Minibinder design against a Filibacter tadaridae Arf-GAP domain-containing protein

A glutamate on a target loop, ringed by binder arginines in the starting model, was the most distinctive residue of this site. The target was an Arf-GAP domain-containing protein from Filibacter tadaridae, possibly a single domain of it, and the binder had 94 residues. Nothing was measured experimentally; all structures and binding effects were computational predictions.

Target sequence: MVPISIEAFVNKHCKNNPGENPNQLRKNLKQVVKDKKNGETCHNCGQEIWAIGSAVAYQGCFSCLTGEADSSGDYEISEVCWS

Starting binder: SLREYYRKIEEILADRDSEKVERLIRRLKHLEDVFLENGFEKLPDSELRFMVNSYANFIAESLGFSPKEDENIKKFKKVLEEFKKALVERVKSQ

This is the structural model for those sequences.
């Protein structure tokens, strides 16, 4: 996964999607990052959380949220990006 | 009903990298399953609309669409908005 800061992701996403609420996205990201640091896992399978997908859907891992195994081209919040 | 949206997206983006378009469609189909299978009908309407909107937009932007919009990207974005509305209505009607 490619590391990105919360503020960089919020700015990137909201620049590409001008109608979205950056404050709500930022709040969700901060909460999911906190939960991931506290050892919470995917609600569906118990694997490692993907913070970005979880901020806009449910608390899940990359494969449960996307249906894909290869995450090498996808972003993760840098504070919780272990690879 | 949602099948019609996937077909429209494929037609609109026929001039793009076919692997990226197939991946887009696969992720949108998976998005449909995520929102229909995980109790999202219990969310407040505003939160459901936010989540569907943000996740669908994230899927679209993760596939590297240009900042400059040609006519096909404008058509795709319009169909994506219709897809989001249809998905929200489908979730609420469960």

The glutamate was the target's Glu68. The binder's second helix ran past it and the neighbouring Cys64 to Gly67 stretch, toward the target's Ala57 and Tyr58. The third helix faced the target's hydrophobic Phe9, Trp50 and Val56 and its polar His13, Asn17 and Glu20. In each round, a script made swaps in the reference, meaning the best binder up to that point, and the variant was compared with it.

In round 1, with Phe50→Trp and Glu61→Asp, association with the target was predicted to improve, and the variant became the reference. Both positions lay in the third helix. The larger ring at 50 kept the target's Gln24 and Leu25 and also touched Val56. The shorter acid at 61 traded a hydrogen bond to the target's His13 for one to Asn17 and packed against Asn16. Either swap could have supplied the gain.

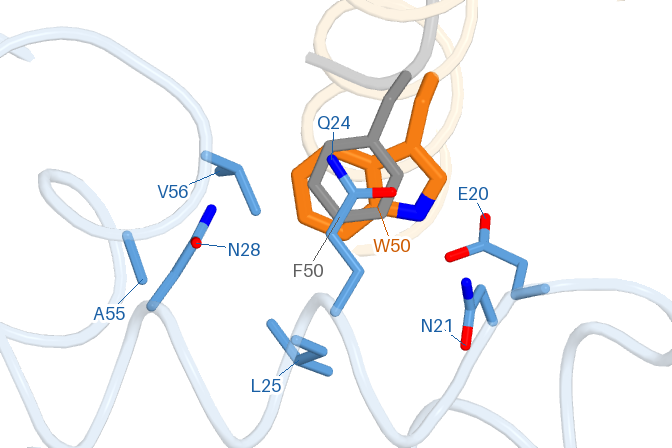
Phe50→Trp near the target's Gln24, Leu25 and Val56, with the old side chain gray, the new one orange and target residues blue. Only one of the repeated predictions is pictured each time, with dashes for its possible hydrogen bonds; the description keeps to bonds found in a majority of the models.

In round 2, the Val34→Ile and Phe58→Arg variant was predicted to be a far worse binder than the reference and was dropped. No reliable bound arrangement emerged. The binder's Val34, in the second helix, had rested on the target's Tyr58 and Leu65, and its Phe58, in the third, on Phe9, Trp50 and Ile52. Putting a charge into that hydrophobic patch was a plausible cause, though the bulkier isoleucine may have contributed.

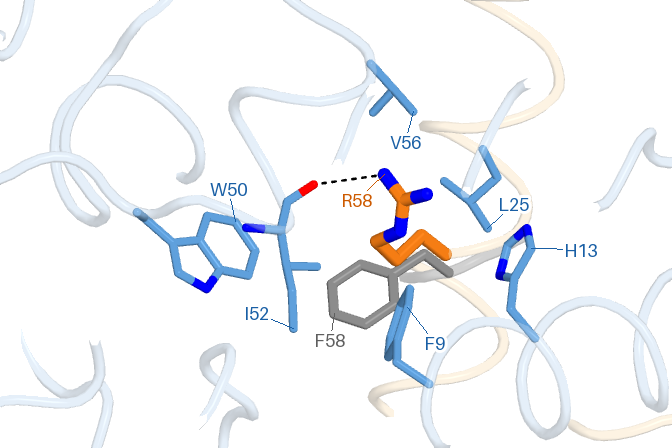
Phe58→Arg with the target's Phe9, Trp50 and Ile52.

In round 3, carrying Arg16→Lys, Phe58→His and Lys77→Leu, the modelled complex appeared more stable, and all these swaps entered the reference. Positions 16 and 77 had no lasting contact with the target before or after. The binder's His58 stayed against the target's Phe9 and Ile52 but left Trp50, while its Ser66 newly met Asn16. A smaller, more polar ring evidently fitted here, but the contacts did not explain the gain.

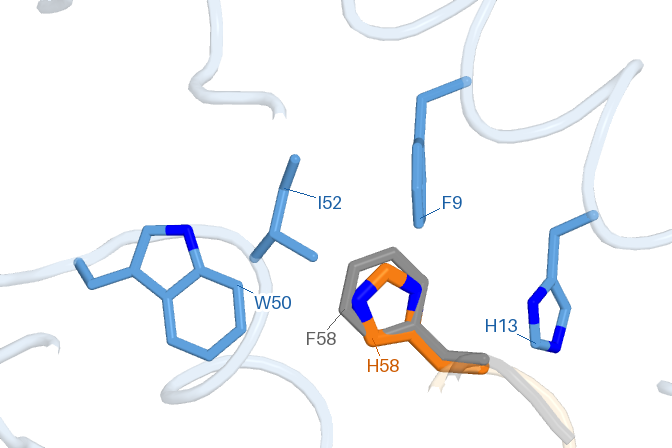
Phe58→His with the target's Phe9, His13, Trp50 and Ile52.

Round 4 tested His30→Asn, and the computed verdict was beneficial, so it joined the reference. From the second helix, histidine had hydrogen-bonded to the target's backbone at Cys64 and Gly67. Asparagine bonded to the backbone at Cys64 and Leu65 instead, still lying against Thr66 and Gly67. The binder's Arg26 also gained a salt bridge to Glu68, and its Tyr55 packed on Leu65. The compact amide probably matched this stretch of backbone better than the ring had.

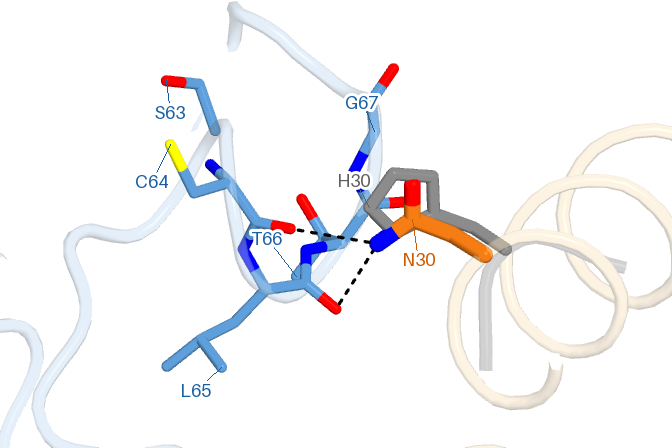
His30→Asn beside the target's Cys64, Leu65, Thr66 and Gly67.

In round 5, with Phe40→Tyr and Tyr55→Trp, predicted association deteriorated sharply, and neither was kept. The binder's loop residue 40 gave up packing on the target's Ala57 and Tyr58 for a hydrogen bond to the Tyr58 backbone. In the third helix, tryptophan at 55 lost the tyrosine's contact with the target's Trp50 and its bond to the Leu65 backbone. The binder's Val34 and Asn38 also lost packing, suggesting that the new bond came at the expense of a close fit.

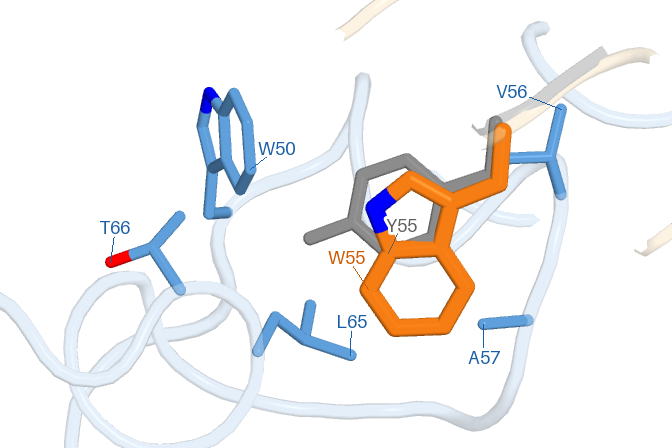
Tyr55→Trp with the target's Trp50, Val56, Ala57 and Leu65.

In round 6, the Ser54→Val and Asn57→Thr variant was expected to bind much worse and was discarded. It could not be placed on the target with confidence. Both original residues, in the third helix, had hydrogen-bonded to the target's Glu20, and Asn57 also to Asn17. Valine has no side-chain donor and threonine has less reach than asparagine, so the carboxylate may have been left without partners.

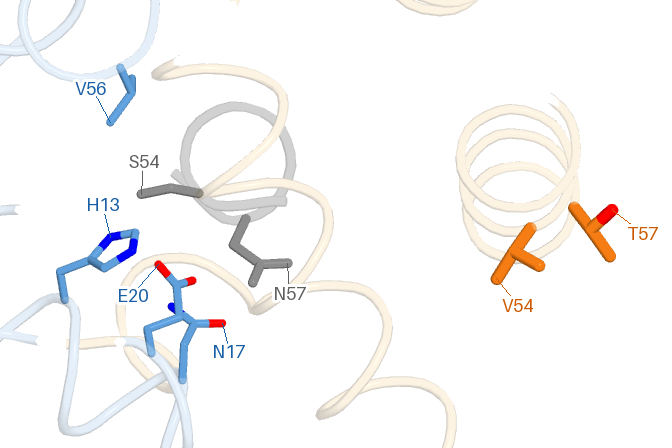
Ser54→Val and Asn57→Thr, laid onto the reference pose, with the target's Asn17, Glu20 and Val56.

In round 7, carrying Asp61→Ile alone, the modelled complex appeared far less stable, and aspartate stayed. Isoleucine still touched the target's Asn16 but could not hydrogen-bond to Asn17. The binder's His58 also lost Ile52, and its Arg27 lost Thr66. Since glutamate and aspartate had each found a polar partner here, the position seemed to need hydrogen bonding more than hydrophobic bulk.

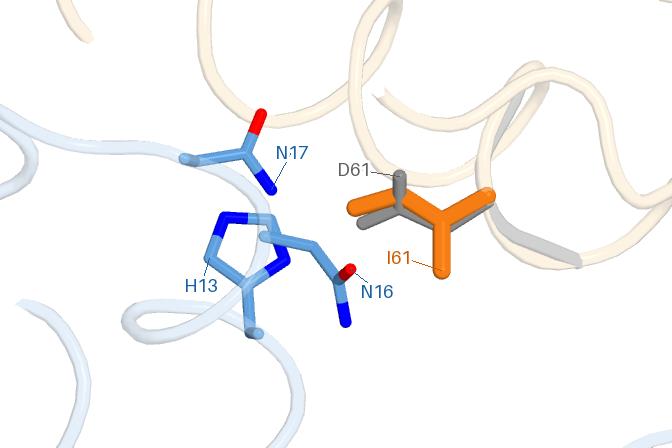
Asp61→Ile near the target's His13, Asn16 and Asn17.

Round 8 paired Arg23→Gln with Phe40→Tyr; the predicted effect was strongly detrimental, and the reference stood. In the second helix, neutral Gln23 touched the target's Glu68 without the arginine's salt bridge, and the binder's Arg27 lost its bridge to Glu68 too. Tyr40 again exchanged packing for a bond to the target's Tyr58 backbone. Either the weaker charge pairing or the lost packing could have been responsible.

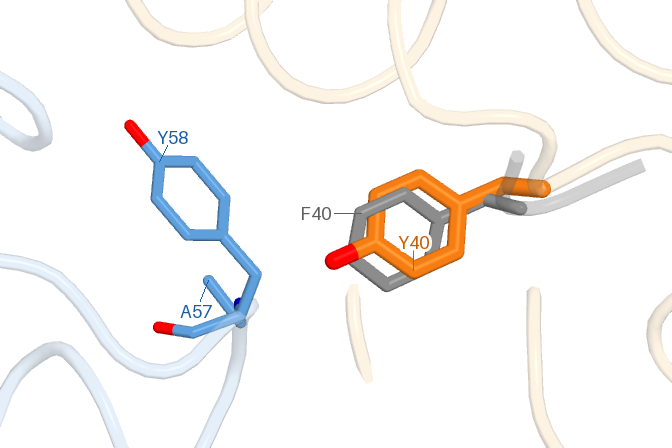
Phe40→Tyr beside the target's Ala57 and Tyr58.

In round 9, with Phe40→Tyr and Tyr55→His, association was predicted to fall steeply, and the pair was rejected. This time Tyr40 kept the target's Ala57 while bonding to the Tyr58 backbone. His55 retained only Val56, losing Trp50, Ala57 and Leu65 along with the backbone hydrogen bond. Histidine was probably too short to span that surface, although the accompanying swap left its share of the loss uncertain.

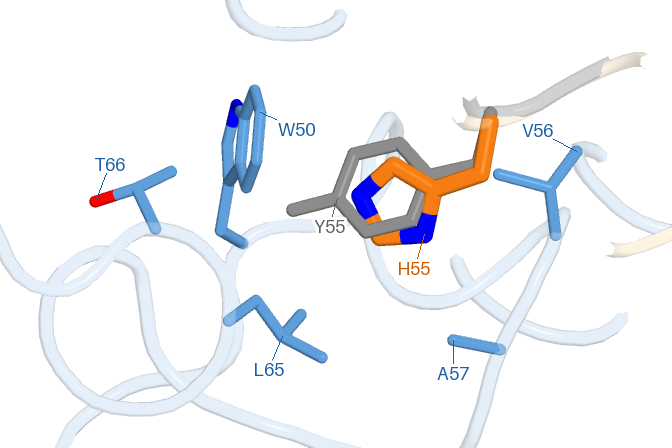
Tyr55→His with the target's Trp50, Val56, Ala57 and Leu65.

In round 10, the Ser54→Val and Asp61→His variant was a far poorer predicted binder and was set aside. The model gave it no dependable position. Valine removed the hydroxyl that had bonded to the target's Glu20, and histidine replaced the carboxylate that had bonded to Asn17. Both changes disturbed the polar face of the third helix, and their effects could not be separated.

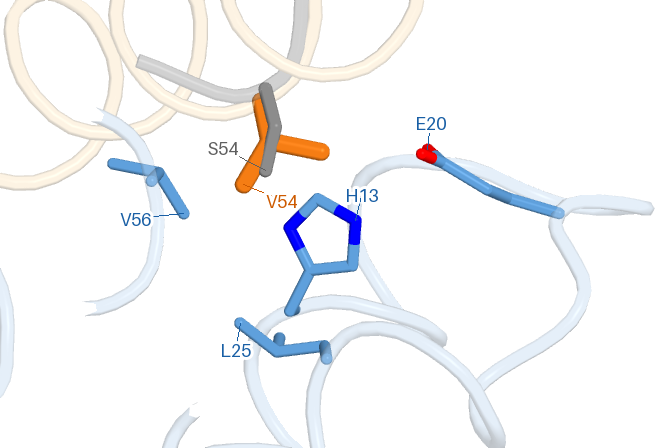
Ser54→Val near the target's His13, Glu20, Leu25 and Val56.

In round 11, carrying Arg26→Trp, Asn30→Tyr and Phe35→Thr, the complex was computed to be much less stable, and none was retained. No trustworthy binding geometry was found. In the reference, these second-helix residues had supplied a salt bridge to the target's Glu68, bonds to the Cys64 and Leu65 backbone, and packing on Ala57, respectively. Large rings at 26 and 30 may have crowded the target's loop, while threonine offered less hydrophobic surface.

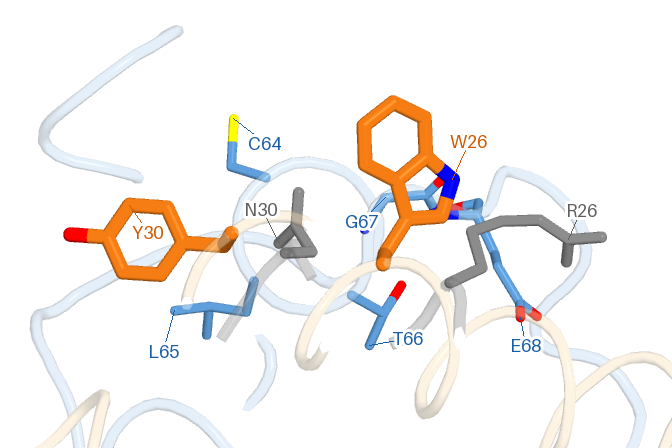
Arg26→Trp and Asn30→Tyr, laid onto the reference pose, with the target's Cys64 through Glu68.

Round 12 tried Arg26→Tyr alone; the computed verdict was heavily detrimental, and arginine remained. Tyrosine lay against the target's Gly67 and Glu68 and hydrogen-bonded to the Gly67 backbone, but the salt bridge was gone. The binder's Arg27 also slipped off Thr66, and its Asn30 off Gly67. A neutral hydrogen bond apparently could not replace a positive charge beside Glu68.

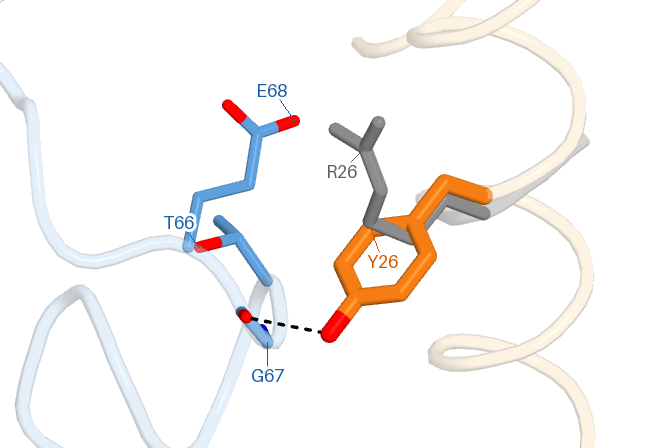
Arg26→Tyr beside the target's Thr66, Gly67 and Glu68.

In round 13, with Arg27→Glu and Tyr55→Glu, predicted association worsened greatly, and the reference was unchanged. The variant had no credible bound pose. The binder's Arg27, in the second helix, had formed salt bridges with the target's Glu68 and Asp74, so reversing its charge probably brought repulsion. Glutamate at 55 would also have faced a largely hydrophobic surface, unable to donate a hydrogen bond to the Leu65 backbone.

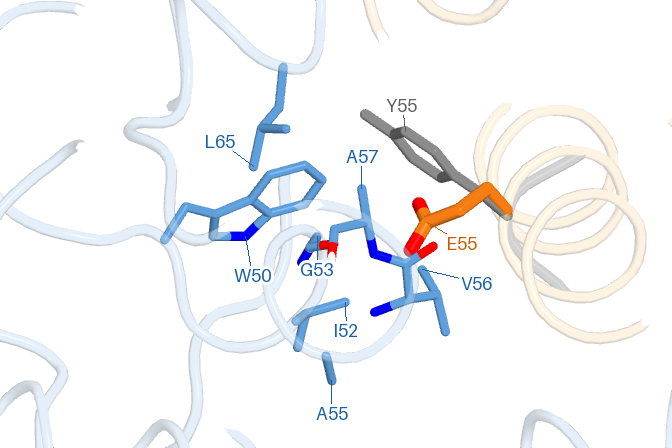
Tyr55→Glu, laid onto the reference pose, with the target's Trp50, Val56, Ala57 and Leu65.

In round 14, the Trp50→Phe and Tyr55→Arg variant was predicted to be a better binder and became the reference. Restored at binder position 50, phenylalanine covered the target's Gln24, Leu25 and Val56 just as tryptophan had. Arg55 gave up packing on Ala57 and Leu65 but kept the target's Trp50, Val56 and the Leu65 backbone bond, while the binder's His58 lost Ile52. Like tyrosine, arginine has a long body ending in a donor, and its charge may have suited the acidic residues of the site. Neither swap could be credited alone.

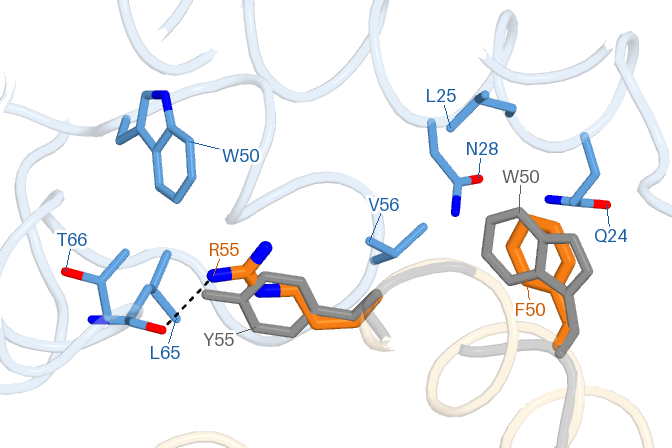
Trp50→Phe and Tyr55→Arg with the target's Gln24, Leu25, Trp50, Val56 and Leu65.

In round 15, carrying Arg26→Tyr and Val34→Phe, the modelled complex appeared far less stable, and both were dropped. Its arrangement was too uncertain to read contacts from. Giving up the salt bridge to the target's Glu68 had already been costly by itself. Phenylalanine may also have been too large for valine's place against the target's Tyr58 and Leu65.

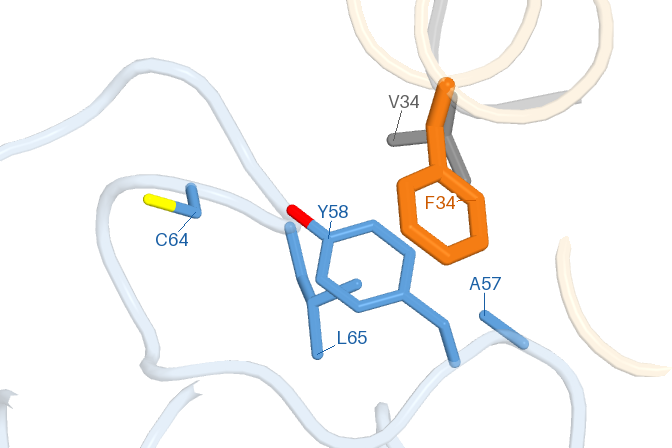
Val34→Phe, laid onto the reference pose, with the target's Ala57, Tyr58, Cys64 and Leu65.

Round 16 combined Arg26→Asn with Phe35→Met; the predicted effect was severely detrimental, and neither was carried forward. No convincing complex was obtained. Asparagine lacked arginine's charge and reach toward the target's Glu68, and methionine replaced the ring that had rested on Ala57. Earlier results at 26 made the missing charge the likelier cause.

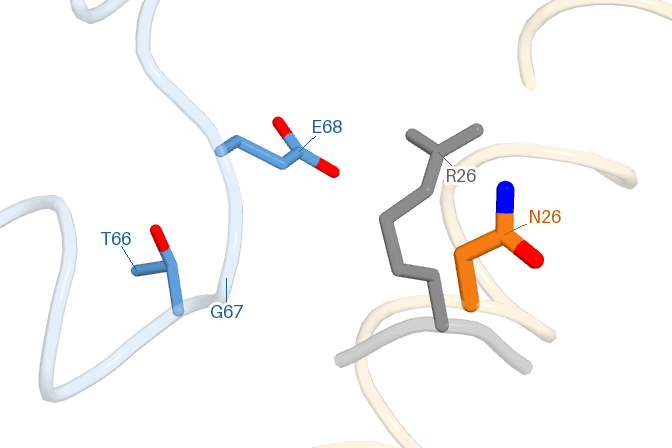
Arg26→Asn near the target's Thr66, Gly67 and Glu68.

In round 17, with His58→Trp and Pro67→His, association was predicted to weaken greatly, and the variant was rejected. It found no reliable placement. The binder's His58 had by then been nestled against the target's Phe9 and Trp50, while its loop residue Pro67 only grazed Asn16. A fused ring may have overfilled a space that accepted phenylalanine and histidine, though losing proline could also have loosened the loop.

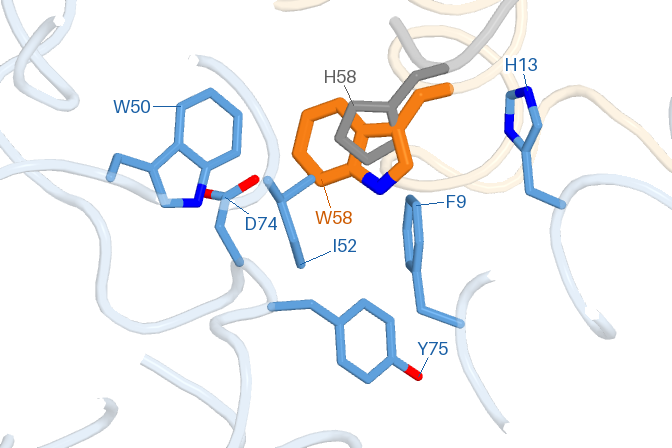
His58→Trp with the target's Phe9, His13, Trp50 and Ile52.

In round 18, the Arg23→Gln variant was expected to be a much worse binder, and arginine was kept. The model could not settle on a bound position. In this reference, the binder's Arg23 had formed salt bridges with the target's Glu68 and Asp74. Glutamine is polar but shorter and uncharged, so this lone swap pointed to a need for arginine's charge and reach.

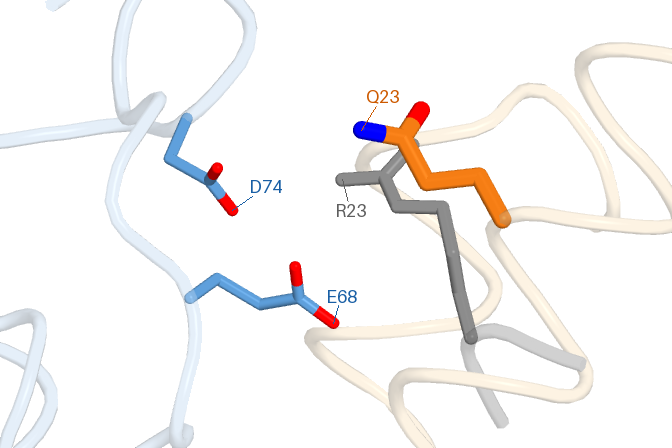
Arg23→Gln near the target's Glu68 and Asp74.

In round 19, carrying Arg27→Lys and Asn38→Asp, the complex was computed to be far less stable, and the reference stood. Its geometry could not be trusted. Lysine kept the charge but lacked the broad guanidinium group with which Arg27 had engaged the target's Glu68 and Asp74. Aspartate added a charge to the binder's loop where Asn38 had lain against the target's Tyr58. Either could have caused the loss.

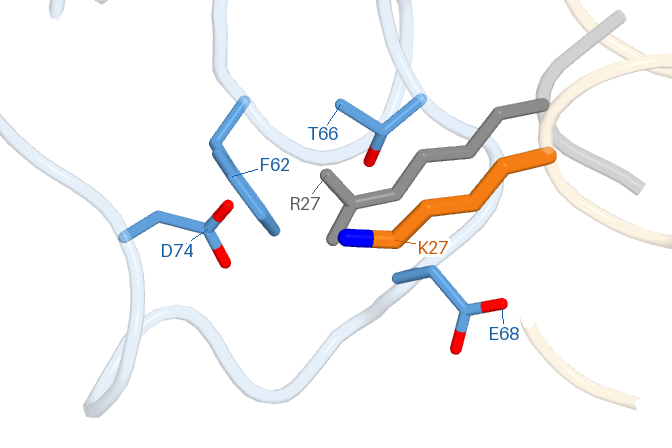
Arg27→Lys with the target's Phe62, Thr66, Glu68 and Asp74.

The best design overall was the reference from round 14, predicted to bind far better than the start and with a confidently modelled interface. It carried Arg16→Lys, His30→Asn, Tyr55→Arg, Phe58→His, Glu61→Asp and Lys77→Leu.

Final binder: SLREYYRKIEEILADKDSEKVERLIRRLKNLEDVFLENGFEKLPDSELRFMVNSRANHIADSLGFSPKEDENIKKFLKVLEEFKKALVERVKSQ

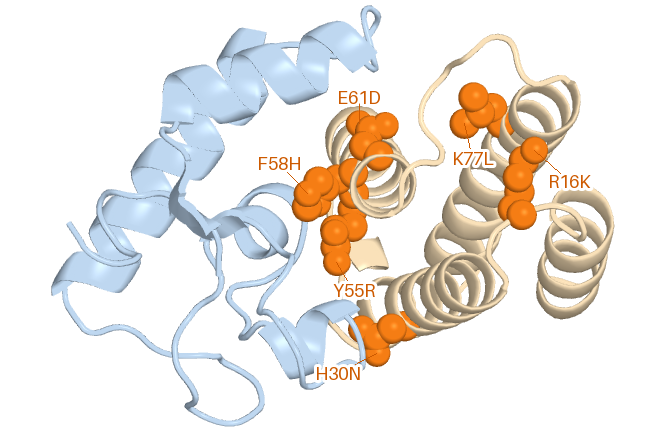
The whole final complex, with the target pale blue, the binder pale orange and side chains that differ from the start as orange spheres.

The predictions favored arginines at binder positions 23, 26 and 27, facing the target's Glu68 and Asp74, and a compact amide at 30 to bond with the Cys64 and Leu65 backbone. They also favored polar partners for the target's Asn17 and Glu20, supplied by the binder's Ser54, Asn57 and Asp61. Single swaps supported the choices at 23, 26, 30 and 61; the rest of this advice rested on combined swaps.

On the hydrophobic surface, the predictions favored a long side chain at binder position 55, arginine or tyrosine, that could lie on the target's Trp50 and Val56 and donate a bond to the Leu65 backbone. Position 58 suited a single ring beside the target's Phe9, and position 50 accepted phenylalanine or tryptophan over Leu25. The binder's Val34, Phe35, Asn38 and Phe40 were best left in place around the target's Ala57 and Tyr58. The clearest things to avoid were removing positive charge at 23 or 26 and putting a hydrophobic residue at 61. Larger residues at 34, tyrosine at 40, valine at 54, and arginine or tryptophan at 58 appeared only in variants predicted to bind much worse, though none was tested alone.